# Mutations at an antibody interface with a DUF2384 domain-containing protein

The target was a DUF2384 domain-containing protein from Nocardioidaceae: MPVNELAELLRPFWSEEKVCRELALAEHELRDLEAHDDILALPTSDPTPVNIYPVEQFERADGRVRVRPALQAVFRELRATDRWTVAIAALRTAAPELDDRTPLDAARDGVAPERLAAYARRLAAEWR

The starting antibody Fv, numbered sequentially along each chain, was: VH: QVQLVQSGAEVKKPGASVKLSCKASGYNFINYHMHWVRQAPGQSLEWLGWIYPKDGKTQYSQKFQDRVTITRDTSARTSYMELSSLRSGDTAVYFCARSLSFFTPGVFEYWGKGTLVTVSS VL: DIQMTQSPDSLAVSLGERATINCKSSQSLYSSLFKRNSLAWYQQKPGQPPKVLIYWASKRHSGVPDRFSASGSGTDFTLTISSLQAADVAVYYCHQGSFSTSTFGQGTKVEIK

A model of the two together, with the target as the first chain:
């Protein structure tokens, strides 16, 4: 499936500039989040790729914006998996073992990060 | 138990429209694509399109895109398929089918029993 | 637009014998995103909706007997019933599907010889 069709399924996105403003990050702090798989960044298909960031990974708590901690657990377990595939898995793919919820829905419902990490490990194993 | 319950048989004249329904139960309706597929007597299966009920986005077969509209009512857990400008070649059984997962967009795990639409003059 | 062609159109096989159905697509079904071939096999009996047997070209769906197996990649795919039973009399369809397109083969009718 072409990347632009995936982007349509996963809207909305923020730019890097928007992420830095909303999360109050310097550029190097955003790079650190990416390096540790603590934020989901999706490279565009342009000849000089830029990153776009699915908005649904973020939550507002006490006037602050952050990456949902339970989704960070998923992103880390799927570090070897293509970033667009991780986005589909975390944001759109419901599973019976999550009571027909996506990992995002489960995160919103307060499911423990360890349970989502365990689910993500099973996905990674199945994909090998 | 996942169930897809479809509306009853329809008899239509050429040029009319038909709107079929598919009521879902036993799973989280908004998190799975719903597909519509038809089968003319003695013929193969023909995909019409899908809807993603969470946001209402649709994708249609190129062959049918000018005549088919797929919708949903999330509170009723029901998808609808409307086919306009009917002709005798539209006589078929029309199925709704739920996808297995987002990773398997072409895998239809649960199917309704189908609705026969007969188009005759 | 992807075309799916099955062979044979019909097949008569003695009980307990092997049935083999071939499916060819007009272009590769390999998805680099999912690292899988997006090919499924369906069984349909008269008066019933189809039932998925196999997806990702070779993965048996839950509850499908292990006498059903499938293989293939790219454009060439095969469904095998290792020991045909009376319950296996049906029409079999191969199918390609993505978020944008979905195409069934013309079907293969399997009968007891």
């Amino acid at each position: 499936m072409p990347v632009n069709e995936l982007a349509e399924l996963l809207r909305p996105f923020w730019s890097e500039e928007k992420v830095c403003r909303e999360l109050a990050l310097a550029e190097h702090e955003l790079r650190d989040l990416e390096a540790h798989d603590d934020i989901l960044a999706l490279p565009t298909s342009d000849p000089t790729p830029v990153n776009i960031y699915p908005v649904e990974q973020f939550e507002r708590a006490d006037g602050r914006v952050r990456v949902r901690p339970a989704l960070q657990a998923v992103f880390r377990e799927l570090r070897a998996t293509d970033r667009w595939t991780v986005a589909i898995a975390a944001l759109r793919t419901a599973a019976p073992e999550l009571d027909d919820r996506t990992p995002l829905d489960a995160a919103r419902d307060g499911v423990a990060p360890e349970r989502l990490a365990a689910y993500a490990r099973r996905l990674a194993a199945e994909w090998r | 138990q996942v169930q897809l319950v479809q509306s009853g048989a329809e008899v239509k004249k050429p040029g009319a429209s038909v709107k079929l329904s598919c009521k879902a139960s036993g799973y989280n309706f908004i998190n799975y694509h719903m597909h519509w597929v038809r089968q003319a007597p003695g013929q193969s299966l023909e995909w019409l399109g899908w809807i993603y009920p969470k946001d209402g986005k649709t994708q249609y077969s190129q062959k049918f895109q000018d005549r088919v509209t797929i919708t949903r009512d999330t509170s009723a857990r029901t998808s609808y398929m409307e086919l306009s400008s009917l002709r005798s070649g539209d006589t078929a059984v029309y199925f709704c089918a739920r996808s297995l997962s987002f990773f398997t967009p072409g895998v239809f795990e649960y199917w309704g029993k189908g609705t026969l639409v007969t188009v005759s003059s | 637009d992807i075309q799916m062609t099955q062979s044979p159109d019909s097949l008569a096989v003695s009980l307990g014998e092997r049935a083999t159905i071939n499916c060819k697509s007009s272009q590769s079904l390999y998805s680099s995103l999912f690292k899988r071939n997006s090919l499924a096999w369906y069984q349909q009996k008269p008066g019933q909706p189809p039932k998925v047997l196999i997806y990702w070209a070779s993965k048996r769906h839950s509850g499908v007997p292990d006498r059903f197996s499938a293989s293939g990649s790219g454009t060439d795919f095969t469904l095998t019933i290792s020991s045909l039973q009376a319950a296996d009399v049906a029409v079999y369809y191969c199918h390609q599907g993505s978020f944008s397109t979905s195409t069934f083969g013309q079907g293969t009718k399997v009968e007891i010889k």

All structures and binding changes described here were computational predictions, not measurements.

## Heavy Phe103 to Leu and light Phe34 to Tyr

With heavy Phe103 mutated to Leu in CDR-H3 and light Phe34 to Tyr in CDR-L1, the modelled interaction got stronger. The smaller leucine gave up target Thr85 but still lay against Ile88, Ala89, Thr93 and Trp127, a largely nonpolar patch suited to an aliphatic side chain. Light Phe34 had rested on target Ile88, whereas tyrosine only grazed Leu6, Thr85 and Ile88.

Elsewhere, light Arg36 and light Trp56 engaged target Trp127, and heavy Asn31 lost a hydrogen bond to target Asp105. Neither mutation could be credited alone, and both were carried into the current lead.

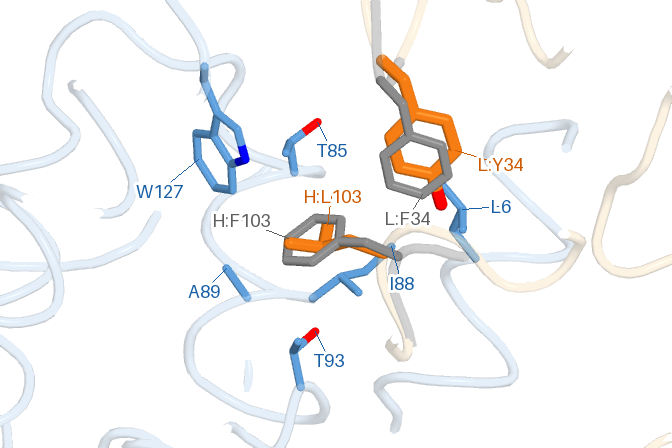
Heavy Phe103 to Leu and light Phe34 to Tyr, with old side chains gray, new ones orange, and target Leu6, Thr85, Ile88, Ala89, Thr93 and Trp127 blue. Throughout, dashed lines are the polar contacts of just the one model drawn; the description keeps to bonds found in a majority of the models.

## Heavy Phe102 to Val

Mutating heavy Phe102 to Val in CDR-H3 sent computed binding sharply down. The ring had spanned target Leu9, Ile88, Arg92 and Thr93, a surface probably too broad for valine. The new residue could not be placed reliably, so its contacts remained uncertain. Phenylalanine was retained.

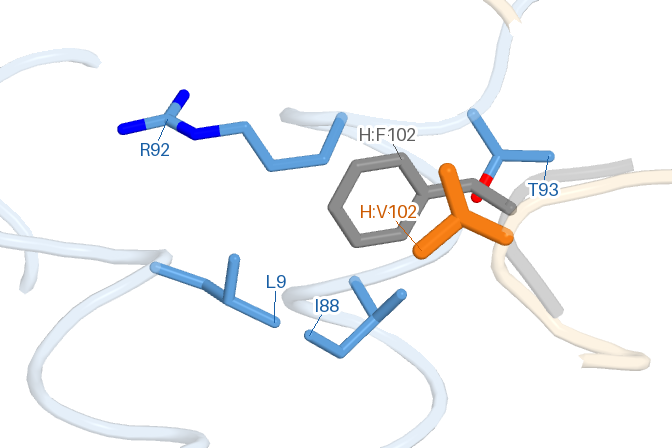
Heavy Phe102 to Val, with target Leu9, Ile88, Arg92 and Thr93.

## Heavy Leu100 to Arg

The predicted effect of heavy Leu100 to Arg, also in CDR-H3, was positive. Leucine had made no consistent contact, while the long, positively charged arginine formed a salt bridge with target Glu126. This pairing plausibly drove the gain, perhaps helped by new packing of heavy Leu103 against target Leu123 and of light Trp56 against Glu126. Arginine joined the current lead.

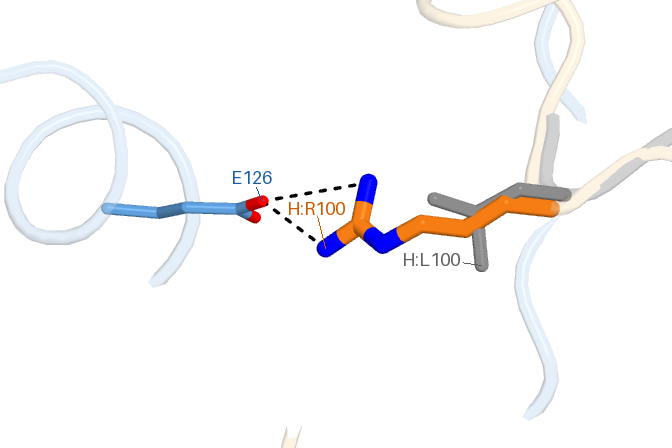
Heavy Leu100 to Arg, with target Glu126.

## Heavy Tyr32 to Ser

The modelled interaction became much weaker when heavy Tyr32 in CDR-H1 was changed to Ser. Tyrosine had lain against target Ala94 and Asp100 and hydrogen-bonded to the latter. Serine also carries a hydroxyl, but it was apparently too short to maintain either contact. Light Lys59 also lost contacts with target Glu126, and the variant was dropped.

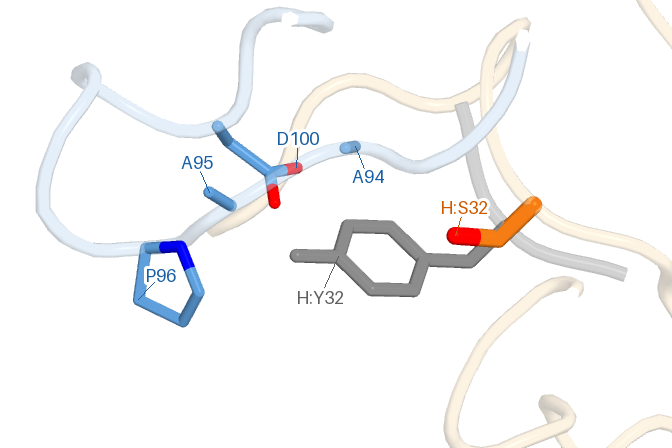
Heavy Tyr32 to Ser, with target Ala94, Ala95, Pro96 and Asp100.

## Heavy Tyr32 to Phe

Computed binding went down with heavy Tyr32 to Phe. The ring still met target Ala94, but both the packing and the hydrogen bond to target Asp100 disappeared, as did a bond from the heavy Asn28 backbone to that aspartate. Since the penalty was smaller than with serine, ring and hydroxyl probably each contributed. The current lead kept tyrosine.

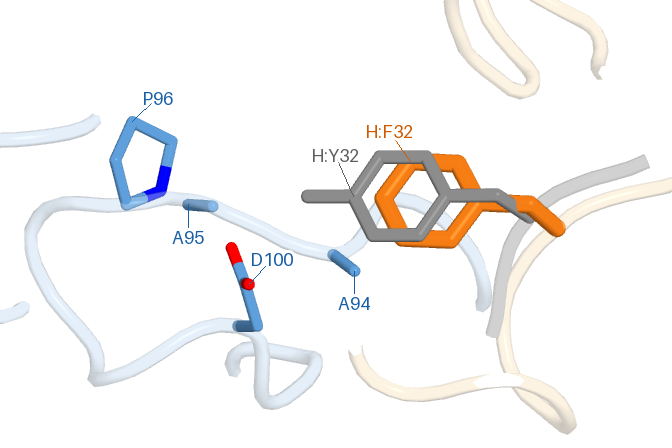
Heavy Tyr32 to Phe, with target Ala94, Ala95, Pro96 and Asp100.

## Light Arg36 to Lys

Changing light Arg36 to Lys in CDR-L1 strengthened the modelled interaction. Both basic residues leaned on target Trp127 and hydrogen-bonded to its backbone, so the local contacts did not explain the difference. Elsewhere, light Leu33 gained packing against target Thr85, and light Lys59 lost a hydrogen bond to the backbone of target Glu126. The mutation was carried forward.

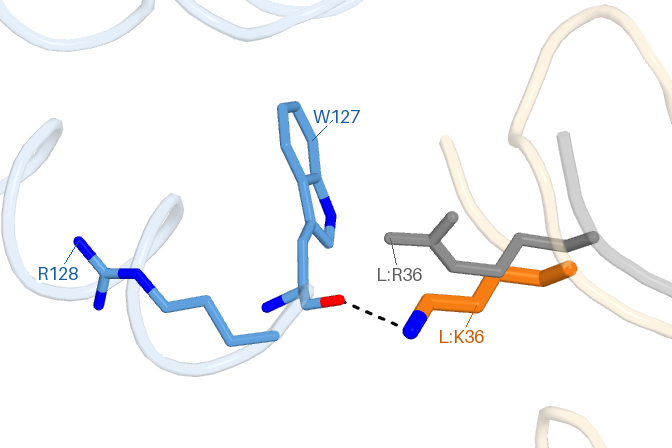
Light Arg36 to Lys, with target Trp127 and Arg128.

## Heavy Thr104 to Leu

Heavy Thr104 to Leu, in CDR-H3, had a negative predicted effect. Threonine had no persistent target partner, and leucine merely brushed target Glu126, whose charge it could not complement. Heavy Phe102 also lost its packing against target Thr93, suggesting that the added bulk disturbed the loop. The mutation was not kept.

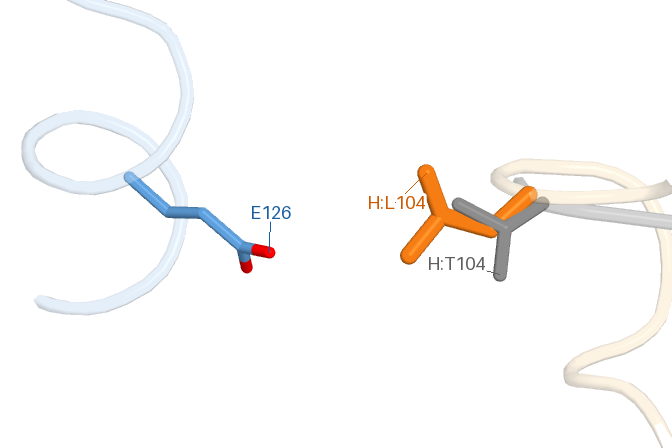
Heavy Thr104 to Leu, with target Glu126.

## Heavy Lys54 to Gly

When heavy Lys54 in CDR-H2 became Gly, computed binding fell. Lysine had formed a salt bridge with target Asp105 in the starting design, although the contact was marginal in the current lead. Glycine made no lasting contact. A lost electrostatic attraction or a more flexible loop might have accounted for the decline, and lysine stayed.

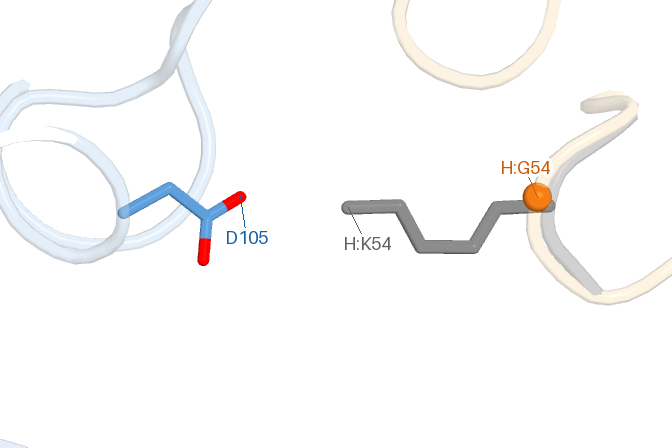
Heavy Lys54 to Gly, with target Asp105.

## Heavy Thr104 to Leu and light Phe99 to Ser

Pairing heavy Thr104 to Leu with light Phe99 to Ser in CDR-L3 weakened the modelled interaction. The phenylalanine had made a nonpolar contact with target Met1, which the small, polar serine scarcely reached. Leucine again skimmed target Glu126, and heavy Phe102 again lost target Thr93. Because the leucine was unfavorable alone, the serine's share remained unclear. Neither was adopted.

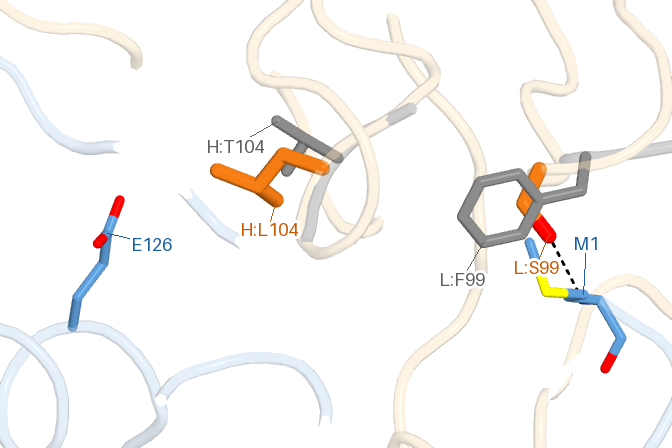
Light Phe99 to Ser and heavy Thr104 to Leu, with target Met1 and Glu126.

## Heavy Asn31 to Lys

Heavy Asn31 to Lys, in CDR-H1, left computed binding about the same. Both residues sat against target Ala94, but lysine exchanged a hydrogen bond to the backbone of target Asp100 for a salt bridge with target Asp105. One polar interaction seemed to have replaced another of similar value, and the current lead was unchanged.

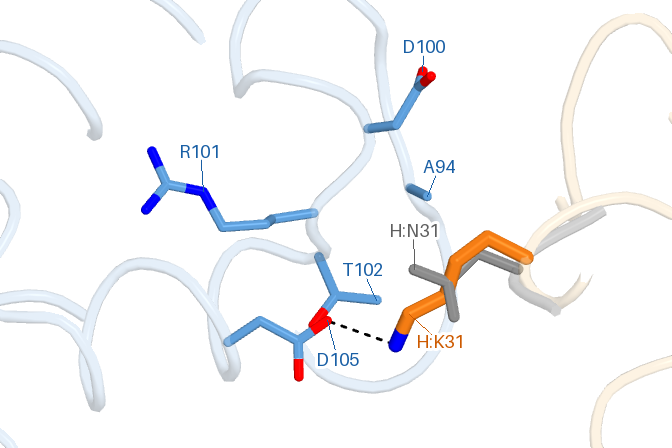
Heavy Asn31 to Lys, with target Ala94, Asp100, Arg101, Thr102 and Asp105.

## Heavy Asn31 to Lys and heavy Thr104 to Leu

Together, heavy Asn31 to Lys and heavy Thr104 to Leu had a roughly neutral predicted effect. Lysine made the same exchange of target Asp100 for Asp105. This time leucine, like threonine, had no regular target contact, and heavy Phe102 kept its packing, which may explain why the earlier penalty was absent. The pair was not carried forward.

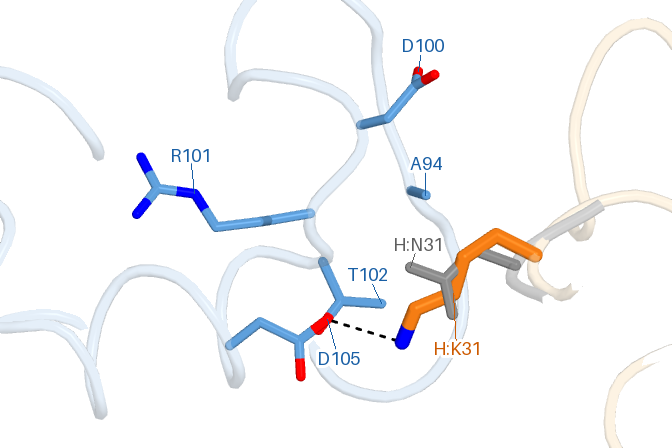
Heavy Asn31 to Lys in the double variant, with target Ala94, Asp100, Arg101, Thr102 and Asp105.

## Light Thr101 to Ser

The modelled interaction was essentially unchanged by light Thr101 to Ser in CDR-L3. Neither residue engaged the target consistently, so removing a methyl group probably mattered little, although light Leu33 lost its packing against target Thr85. Threonine remained.

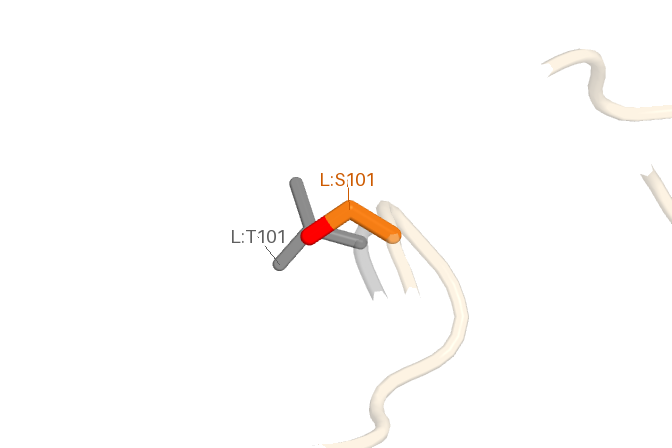
Light Thr101 to Ser, with no target residue near enough to be drawn.

## Heavy Tyr32 to Asn

Mutating heavy Tyr32 to Asn had a strongly negative predicted effect. Asparagine made only glancing contact with target Ala94 and lost target Asp100 altogether. As with serine, a short polar side chain appeared unable to replace the reach and surface of the ring. The variant was set aside.

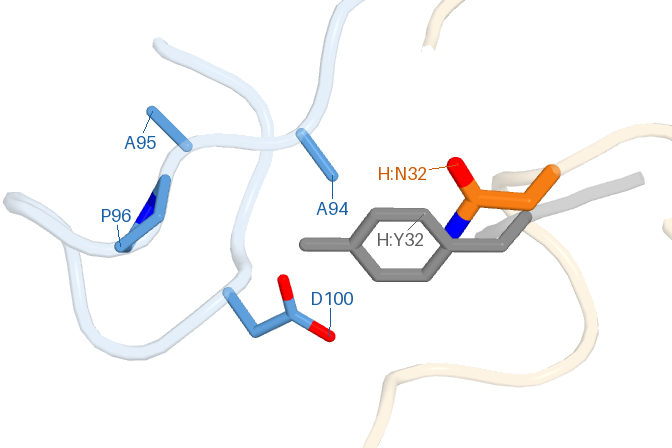
Heavy Tyr32 to Asn, with target Ala94, Ala95, Pro96 and Asp100.

## Heavy Gly26 to Tyr and heavy Ser101 to Phe

With heavy Gly26 to Tyr in CDR-H1 and heavy Ser101 to Phe in CDR-H3, computed binding dropped steeply. Glycine had lightly touched target Asp100, and serine had done the same at target Thr93 and Ala94. Neither aromatic replacement found a stable contact, and heavy Leu103 lost target Ala89. The bulky rings may have distorted their loops, but their effects could not be separated. Both were discarded.

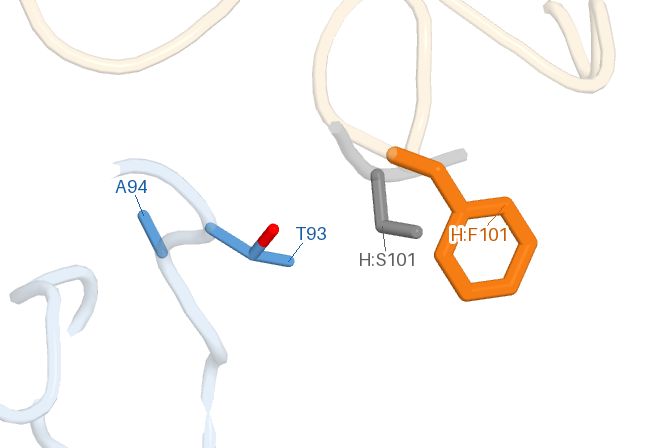
Heavy Ser101 to Phe, with target Thr93 and Ala94.

## Heavy Phe102 to Val in a later background

Heavy Phe102 to Val, now alongside heavy Arg100 and light Lys36, made the modelled interaction weaker. Valine kept target Thr93 but gave up Leu9, Ile88 and Arg92. The penalty was less severe than before, yet it again suggested that this surface needed a large side chain. Phenylalanine stayed.

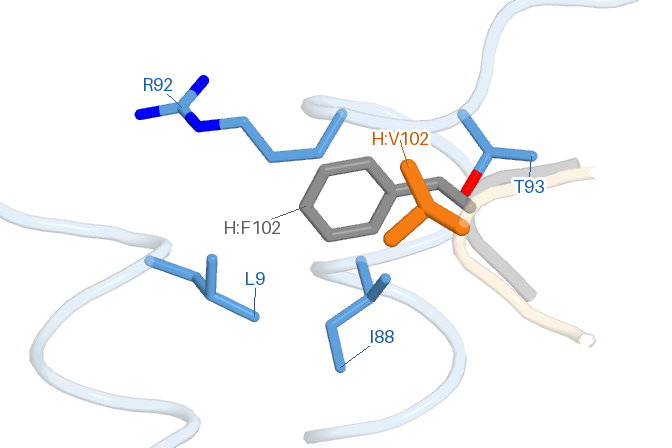
Heavy Phe102 to Val in the later background, with target Leu9, Ile88, Arg92 and Thr93.

## The final design and what the predictions favored

The best design combined heavy Leu100 to Arg, heavy Phe103 to Leu, light Phe34 to Tyr and light Arg36 to Lys: VH: QVQLVQSGAEVKKPGASVKLSCKASGYNFINYHMHWVRQAPGQSLEWLGWIYPKDGKTQYSQKFQDRVTITRDTSARTSYMELSSLRSGDTAVYFCARSRSFLTPGVFEYWGKGTLVTVSS VL: DIQMTQSPDSLAVSLGERATINCKSSQSLYSSLYKKNSLAWYQQKPGQPPKVLIYWASKRHSGVPDRFSASGSGTDFTLTISSLQAADVAVYYCHQGSFSTSTFGQGTKVEIK

Its modelled interaction was far stronger than that of the starting design, and the interface was predicted with moderate confidence.

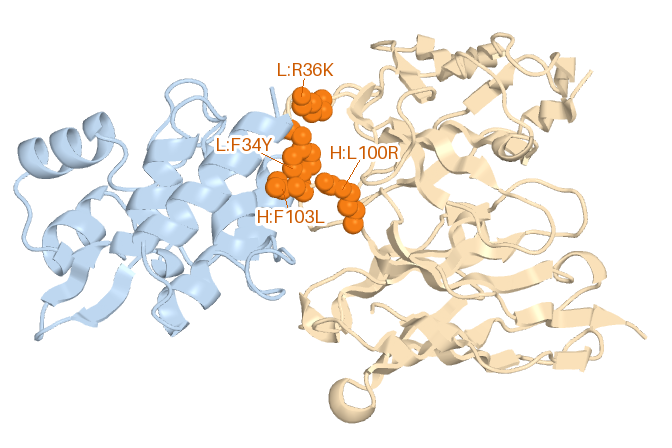
The final complex, with the target pale blue, the binder pale orange and the mutated side chains as orange spheres.

The predictions favored a hydrophobic CDR-H3 with a charged neighbor: a broad ring at heavy 102 against target Leu9, Ile88, Arg92 and Thr93, and arginine at heavy 100 for target Glu126. Heavy Leu103, tested only together with light Tyr34, covered target Ala89, Thr93, Leu123 and Trp127. At target Ala94 and Asp100, the preferred partner was heavy Tyr32, with both ring and hydroxyl, supported by heavy Asn28 and Asn31.

On the light chain, lysine was favored over arginine at position 36, beside target Trp127. Light Tyr55 and Trp56 met target Glu126, light Leu33 covered target Leu6, Trp84 and Thr85, and light Phe99 rested on target Met1.

The predictions argued against shrinking heavy Tyr32 or Phe102, replacing heavy Lys54 with glycine, adding leucine alone at heavy 104, or placing rings at heavy 26 and 101 together. A new salt bridge accompanied higher computed binding where it recruited an idle position, but not where it replaced an existing hydrogen bond.